Target (glyoxalase): MSAAGPYDHIDLRVREVAPLRPFYDALMFALGLQTVVAPEGERSYYSNRRDQPFFGLTEDPGHVPNSSRVAFGAATRDDVDRVAWAVRRAGAHKLEGPEVCTDYRQPYYAAFFEDAEGNRFEVCCRH

Starting minibinder, 71 residues: MTLSELLEKAQKKGSIGISAEELRKEIKKLVAVYLKEKKNLTEIDRENFKTALGVMLTFLKEIEKEEKEKQ

Computed backbone of the complex, before any changes:
Amino acid sequence: MSAAGPYDHIDLRVREVAPLRPFYDALMFALGLQTVVAPEGERSYYSNRRDQPFFGLTEDPGHVPNSSRVAFGAATRDDVDRVAWAVRRAGAHKLEGPEVCTDYRQPYYAAFFEDAEGNRFEVCCRH
Amino acid sequence: MTLSELLEKAQKKGSIGISAEELRKEIKKLVAVYLKEKKNLTEIDRENFKTALGVMLTFLKEIEKEEKEKQ
Repeated sequence: MSAAGPYDHIDLRVREVAPLRPFYDALMFALGLQTVVAPEGERSYYSNRRDQPFFGLTEDPGHVPNSSRVAFGAATRDDVDRVAWAVRRAGAHKLEGPEVCTDYRQPYYAAFFEDAEGNRFEVCCRH
Repeated sequence: MTLSELLEKAQKKGSIGISAEELRKEIKKLVAVYLKEKKNLTEIDRENFKTALGVMLTFLKEIEKEEKEKQ
């Protein structure tokens, strides 16, 4: 997929990368970002096609999670279900859904979850 | 079977679609391919293998736990 839209990548701070690896490895593999580059204090996930998007973790012991949320788009509801299945088994916290979200303009199908530090995520399908 | 294909199969069977036996079989296949090809792999390929294996083992541990609780 080309990075034609306004978003190119995410650089997320986490307090400790190592304890979170099972969660992020599973999440990113379910999203199709299966190529990993992990220098000291970092772990970045790329597509095998060498193109964007990518998602990176940078270790920051002073990081404090807040109410911000990163929402990943999914082409189908089955894709949302797959991501939720994977993160449930890889240590997601506060997993909600997947479900139709009646508070949003329809159609909207999503799952919401956190890593163990409290960084907030969503995967959603608008079909 | 790739990891992506494994995840699709698991999703189609609901939250416990793939069995521990099926997953162990897929892990064995992945390791066999790795051992056959490892001398021809780049450093990136080796790291990707380790990551994929780690994800499958994480899933296996939880699925085995789920299955034992159902017996």

The site centres on two helical stretches of the target. One carries D25, A26 and F29, and the other D81, R82, W85, A86, R89 and A90, so aromatic rings and small alanines lie among charged side chains. Target Q34, in a loop, and T35 and V36, in a strand, extend the surface.

All structures and outcomes here are computed, with no measured affinity behind them. Each variant is compared with the parent sequence, the best design up to that point.

## Variant 1: L7Y/I16V

Q: Is L7Y/I16V positive, negative or null for affinity?

A: Strongly negative, the prediction says. In the parent sequence, binder L7 in helix 1 only grazes target F29, and loop residue I16 grazes target W85. The variant cannot be placed reliably on the target. Tyrosine may be too bulky or valine too short, but the pair does not tell us which.

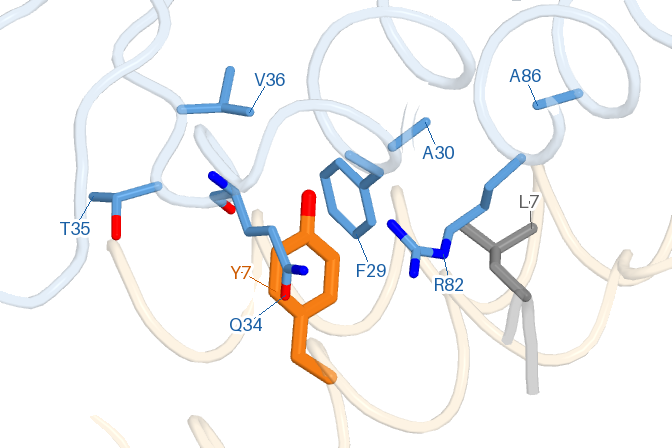
L7Y laid onto the parent pose near target F29 and A30, with the old side chain gray, the new one orange and target residues blue. Throughout, dashed lines are the polar contacts of just the one model drawn; some don't hold up in repeat predictions, and the text doesn't count them.

## Variant 2: L7I/A10V

Q: Does L7I/A10V strengthen the binder's hold on the target?

A: Yes, predicted binding is stronger. Both helix 1 residues now rest against target F29, where L7 only brushed it and A10 had no stable contact. These branched, nonpolar side chains plausibly cover the ring better, though neither earns the credit alone. Binder N48 trades its hydrogen bond to the target V36 backbone for one to T35, and binder T51 loses its bond to target R43. Both edits carry forward.

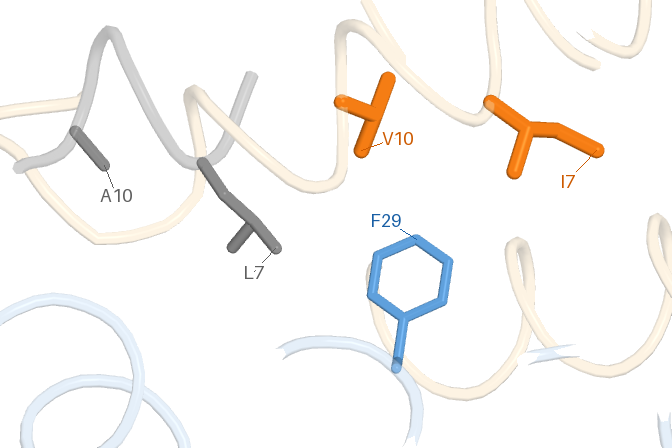
L7I/A10V beside target F29, with the old binder laid onto the new pose.

## Variant 3: S15Y/T58Y

Q: What's the binding outcome of S15Y/T58Y?

A: No meaningful shift is predicted. In the binder's loop, Y15 still lies against target W85 but lacks the backbone hydrogen bond S15 makes to it. In helix 3, Y58 reaches beyond target A90 to P22 and R89. Contacts elsewhere come and go, so gains and losses may cancel. Neither edit is kept.

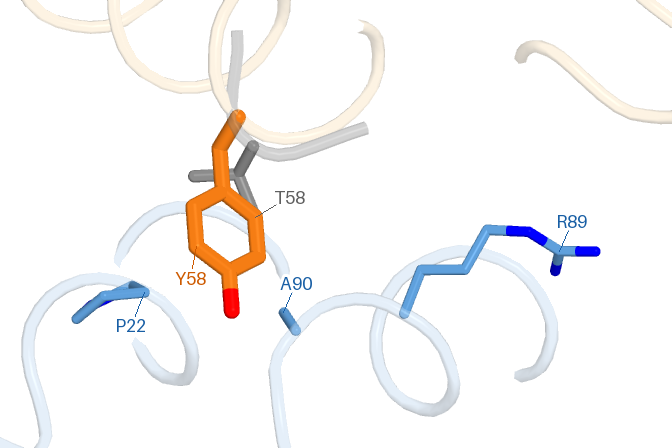
T58Y with target P22, R89 and A90.

## Variant 4: E66D

Q: How would you rate E66D for affinity: positive, negative or null?

A: Negative, by a large computed margin. Binder E66 in helix 3 forms a salt bridge with target R89, which D66 hardly reaches. The charge is unchanged, so the likely cause is a side chain one carbon too short.

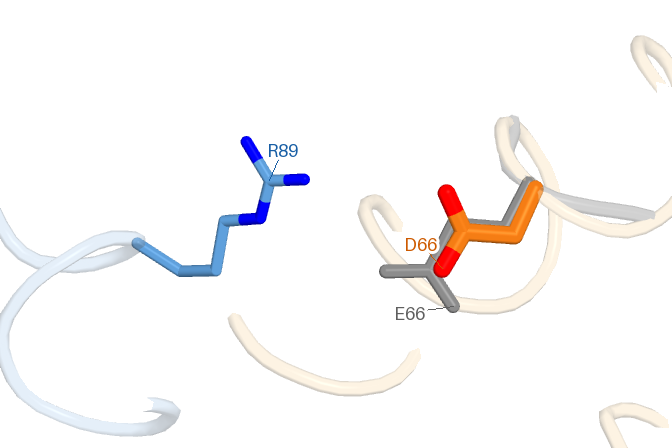
E66D and target R89, with the old binder laid onto the new pose.

## Variant 5: V55H

Q: Does V55H tighten the binder's grip?

A: No, modelled binding gets much weaker. Binder V55 in helix 3 nestles against target D25, A26 and F29, and with histidine no dependable complex emerges. A polar ring probably fits poorly in this close, largely nonpolar space.

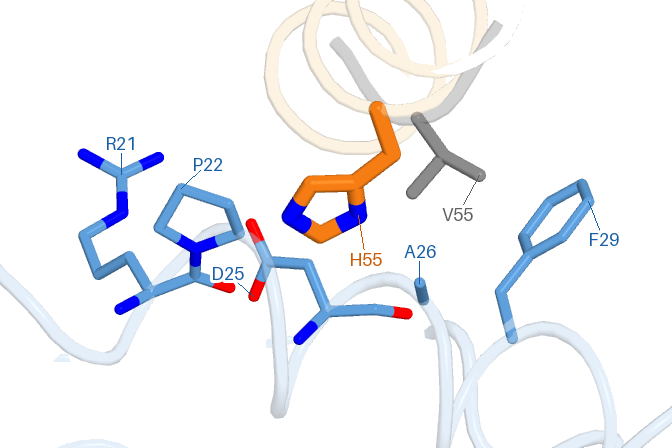
V55H laid onto the parent pose near target D25, A26 and F29.

## Variant 6: V10R/E66L

Q: What happens to binding with V10R/E66L?

A: A large predicted reduction. Arginine puts a charge where binder V10 meets target F29, and leucine cannot replace the salt bridge from binder E66 to target R89. Either could do harm, and the variant's placement is too uncertain to show new contacts.

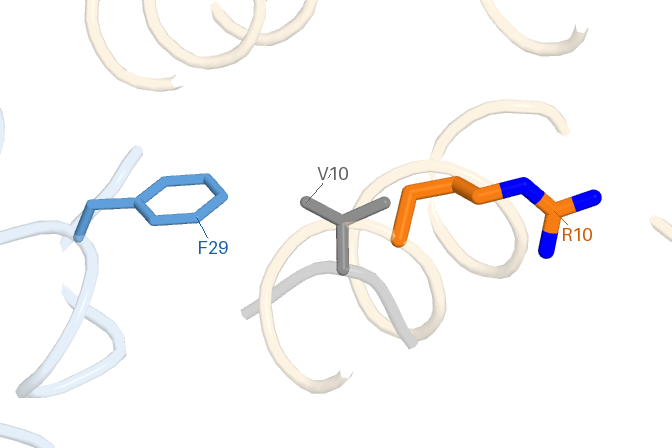
V10R laid onto the parent pose beside target F29.

## Variant 7: S15F

Q: Positive, negative or null: what is S15F for affinity?

A: Positive, as computed. Binder F15 gives up the backbone hydrogen bond to target W85 but still lies against it, probably burying more of the ring than serine can. Binder Q11 gains a backbone hydrogen bond to target R82, and binder F59 meets target R89, while binder I18 and T51 lose touch with target W85 and D25, respectively. S15F joins the parent sequence.

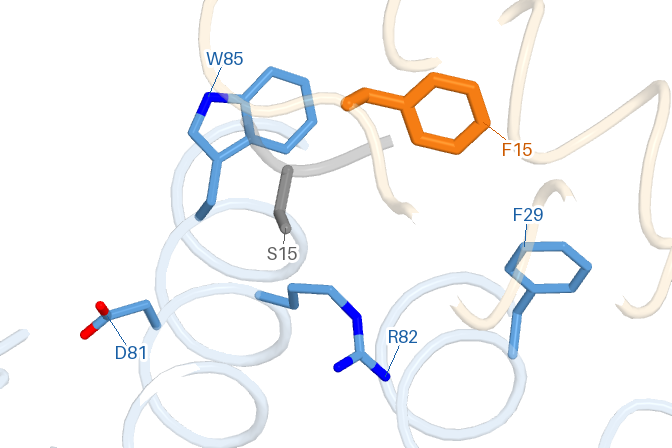
S15F with target F29, D81, R82 and W85.

## Variant 8: V55D

Q: Does V55D make the binder hold on more firmly?

A: No, binding is expected to weaken sharply. Valine's fit against target D25, A26 and F29 gives way to a complex too uncertain to read. Burying a carboxylate is costly, and target D25 would presumably repel it too.

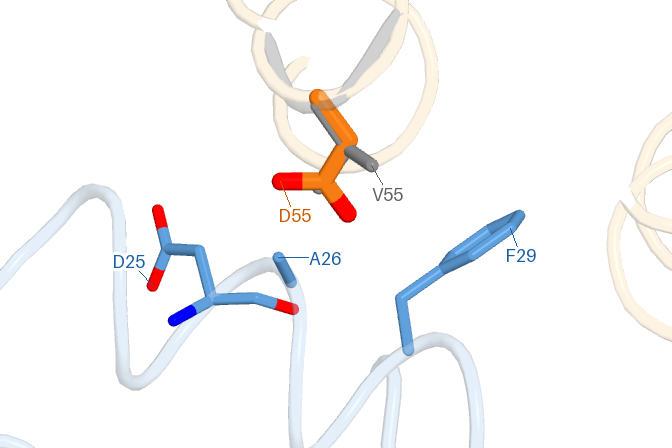
V55D laid onto the parent pose near target D25, A26 and F29.

## Variant 9: E8I/I44T

Q: What's the outcome for binding of E8I/I44T?

A: A steep predicted reduction, with no trustworthy placement. Binder E8 in helix 1 has a salt bridge to target R49, while binder I44 in helix 3 only skims target T35. The lost charge is the more obvious suspect, but this pair cannot isolate it.

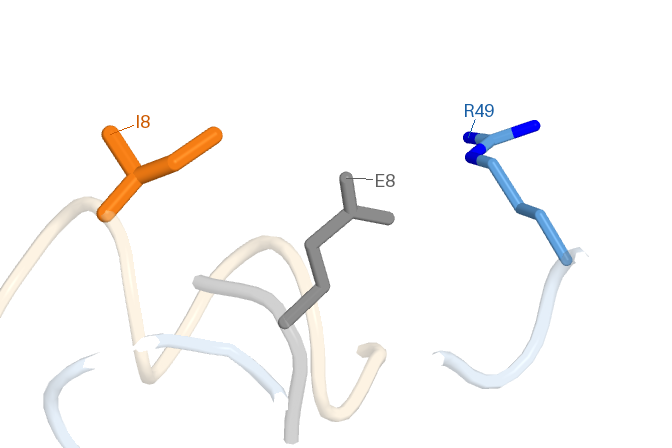
E8I laid onto the parent pose beside target R49.

## Variant 10: E66W

Q: Would you call E66W positive, negative or null for affinity?

A: Heavily negative in the prediction, and the binder finds no clear position. For all its surface, tryptophan has no charge to pair with target R89 as E66 does, which may explain the loss.

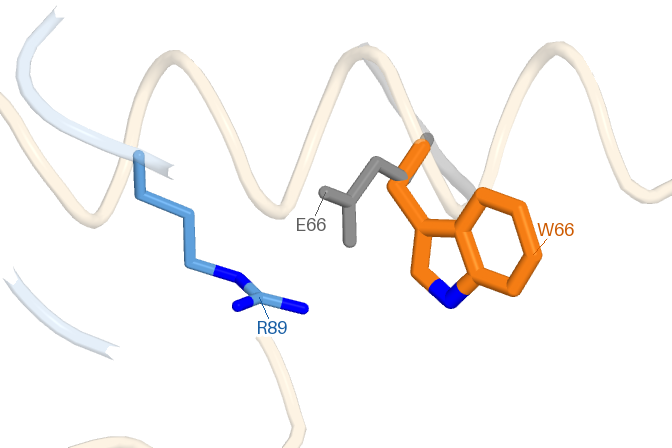
E66W laid onto the parent pose beside target R89.

## Variant 11: F15I

Q: Does F15I strengthen binding?

A: No, predicted binding stays roughly where it is. Binder I15 leans on target W85 as F15 does, suggesting that nonpolar bulk suffices without an aromatic ring. The parent sequence keeps F15.

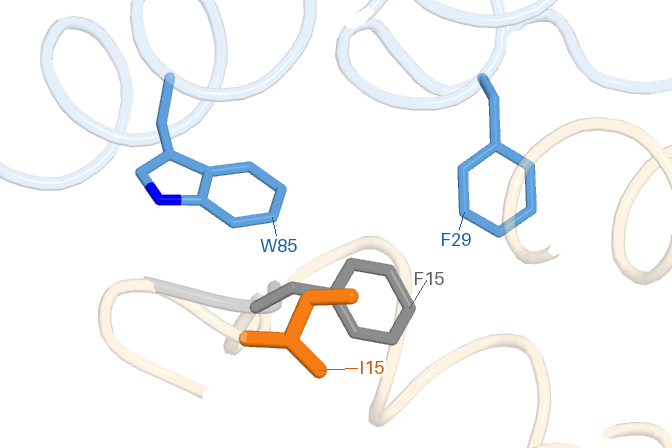
F15I with target F29 and W85.

## Variant 12: I16N

Q: What does I16N do to binding?

A: It brings a large modelled reduction. In the current parent sequence, loop residue I16 lies against target D81, R82 and W85, but the variant has no reliable bound arrangement. Polar asparagine probably makes a poor partner for the tryptophan ring and the carbon portions of its charged neighbours.

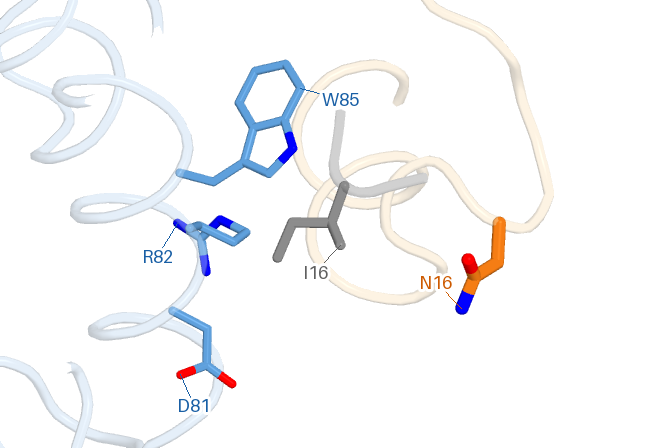
I16N laid onto the parent pose near target D81, R82 and W85.

## Variant 13: V55I/F59Y

Q: Is V55I/F59Y positive, negative or null for affinity?

A: Null, as predicted. Both helix 3 positions keep their partners: target D25, A26 and F29 for binder I55, and target A26, W85, A86 and R89 for binder Y59. Binder T51 regains target D25 as binder A52 loses target F29. These similar side chains seem tolerated together, but neither carries forward.

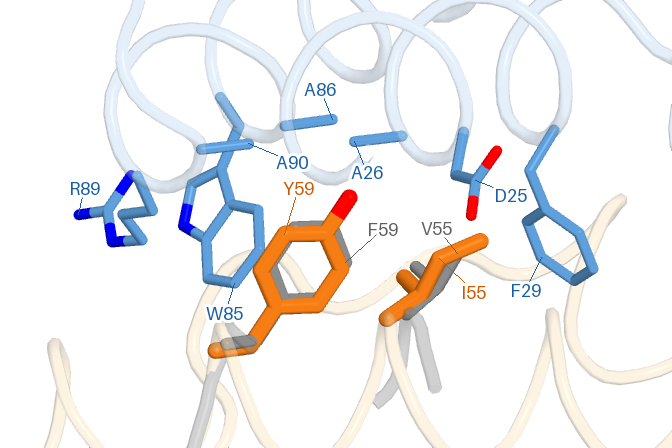
V55I/F59Y with target D25, A26, F29, W85, A86 and R89.

## Variant 14: E8T

Q: Does E8T improve the binder's hold?

A: No, computed binding is far weaker. The salt bridge to target R49 disappears, and binder T8 only brushes target Q34 and N48. Binder Q11 also loses its backbone hydrogen bond to target R82, and binder F59 its contact with target A26. This single edit suggests that the glutamate helps seat the whole binder.

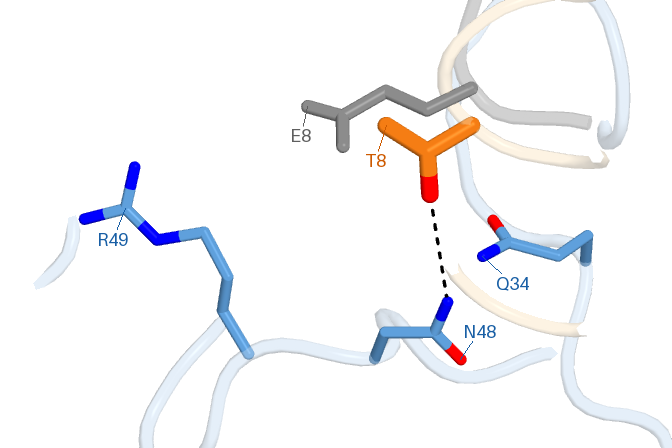
E8T with target Q34, N48 and R49.

## Variant 15: E62D

Q: What's the binding outcome of E62D?

A: A predicted improvement. Binder E62 in helix 3 merely lies against target R89, whereas D62 keeps that contact and adds a salt bridge. Binder I63 also meets target R89, and binder I18 returns to target W85. The shortening that hurts at binder position 66 seems to place the charge better here. E62D enters the parent sequence.

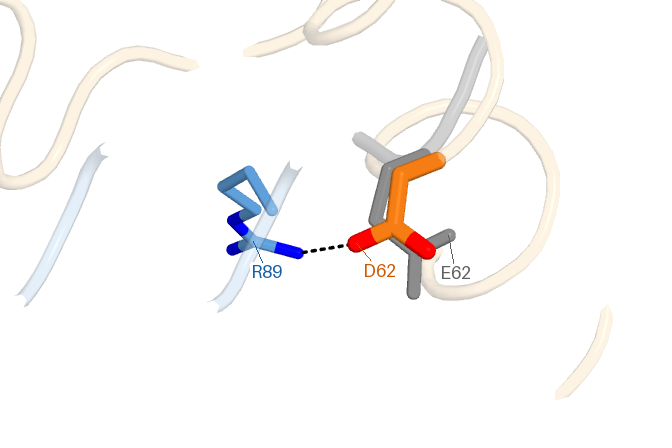
E62D with target R89.

## Variant 16: E66N

Q: How does E66N rate for affinity: positive, negative or null?

A: Strongly negative, as modelled. Binder N66 loses the salt bridge to target R89 and finds no lasting partner, and binder I63 slips off that arginine too. Apparently binder D62 cannot stand in for the glutamate.

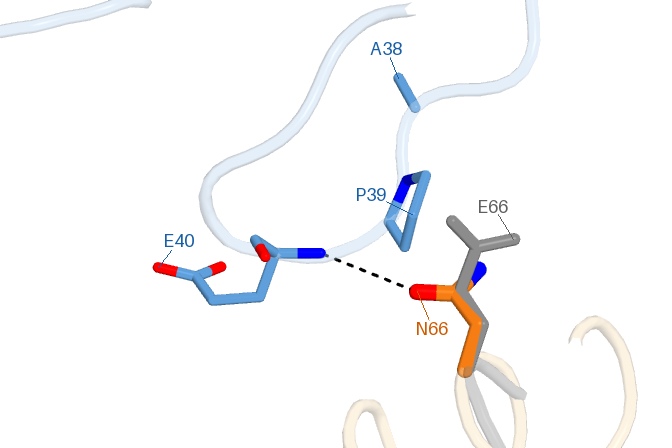
E66N with target A38, P39 and E40, the old binder laid onto the new pose.

## Variant 17: F15M

Q: Does F15M give a stronger grip on the target?

A: No, expected binding is about the same. Binder M15 takes over phenylalanine's contact with target W85, again consistent with a position that accepts several sizeable nonpolar side chains. F15 stays.

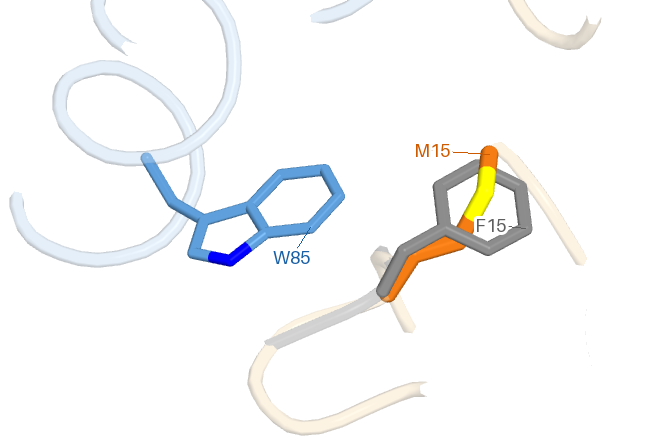
F15M with target W85.

## The best design

Variant 15 ranks best, carrying L7I/A10V/S15F/E62D. Its predicted binding is far better than the starting design's, and its interface is modelled with confidence.

Its sequence: MTLSELIEKVQKKGFIGISAEELRKEIKKLVAVYLKEKKNLTEIDRENFKTALGVMLTFLKDIEKEEKEKQ

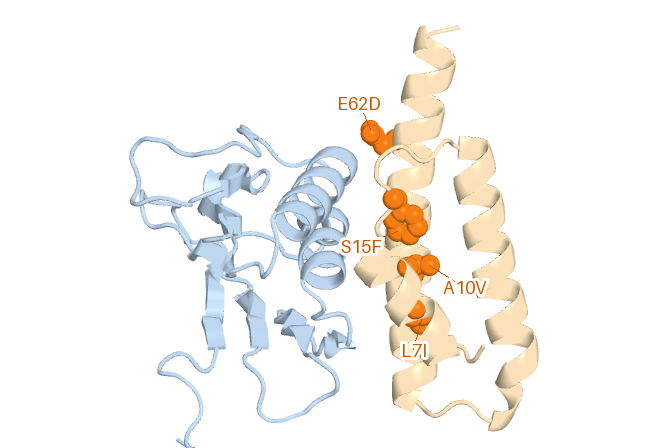
The final complex, target pale blue and binder pale orange, with the side chains changed by L7I/A10V/S15F/E62D as orange spheres.

## What this target wants

The predictions favor nonpolar cover for target F29 and W85. Near F29, binder I7 and V10 help as a pair, although V10 is not among the best design's contacts. Binder position 55 suits a branched aliphatic residue, and histidine and aspartate are best avoided there. Against target W85, binder position 15 does about equally well with phenylalanine, isoleucine or methionine, supported by binder I16, I18, I63 and an aromatic residue at 59. Asparagine at binder position 16 is strongly disfavored.

Around this core, binder Q11, K12, N48 and T51 supply hydrogen bonds, and the predictions favor acids of particular lengths. Target R89 is best served by aspartate at binder position 62 and glutamate at 66, where every shorter or uncharged replacement tried comes with a large predicted loss. Binder E8 is also worth keeping, though its salt bridge to target R49 appears in earlier parent sequences and not among the final contacts. Extra contacts alone promise little: the predictions favor side chains whose length and chemistry match the target residues they face.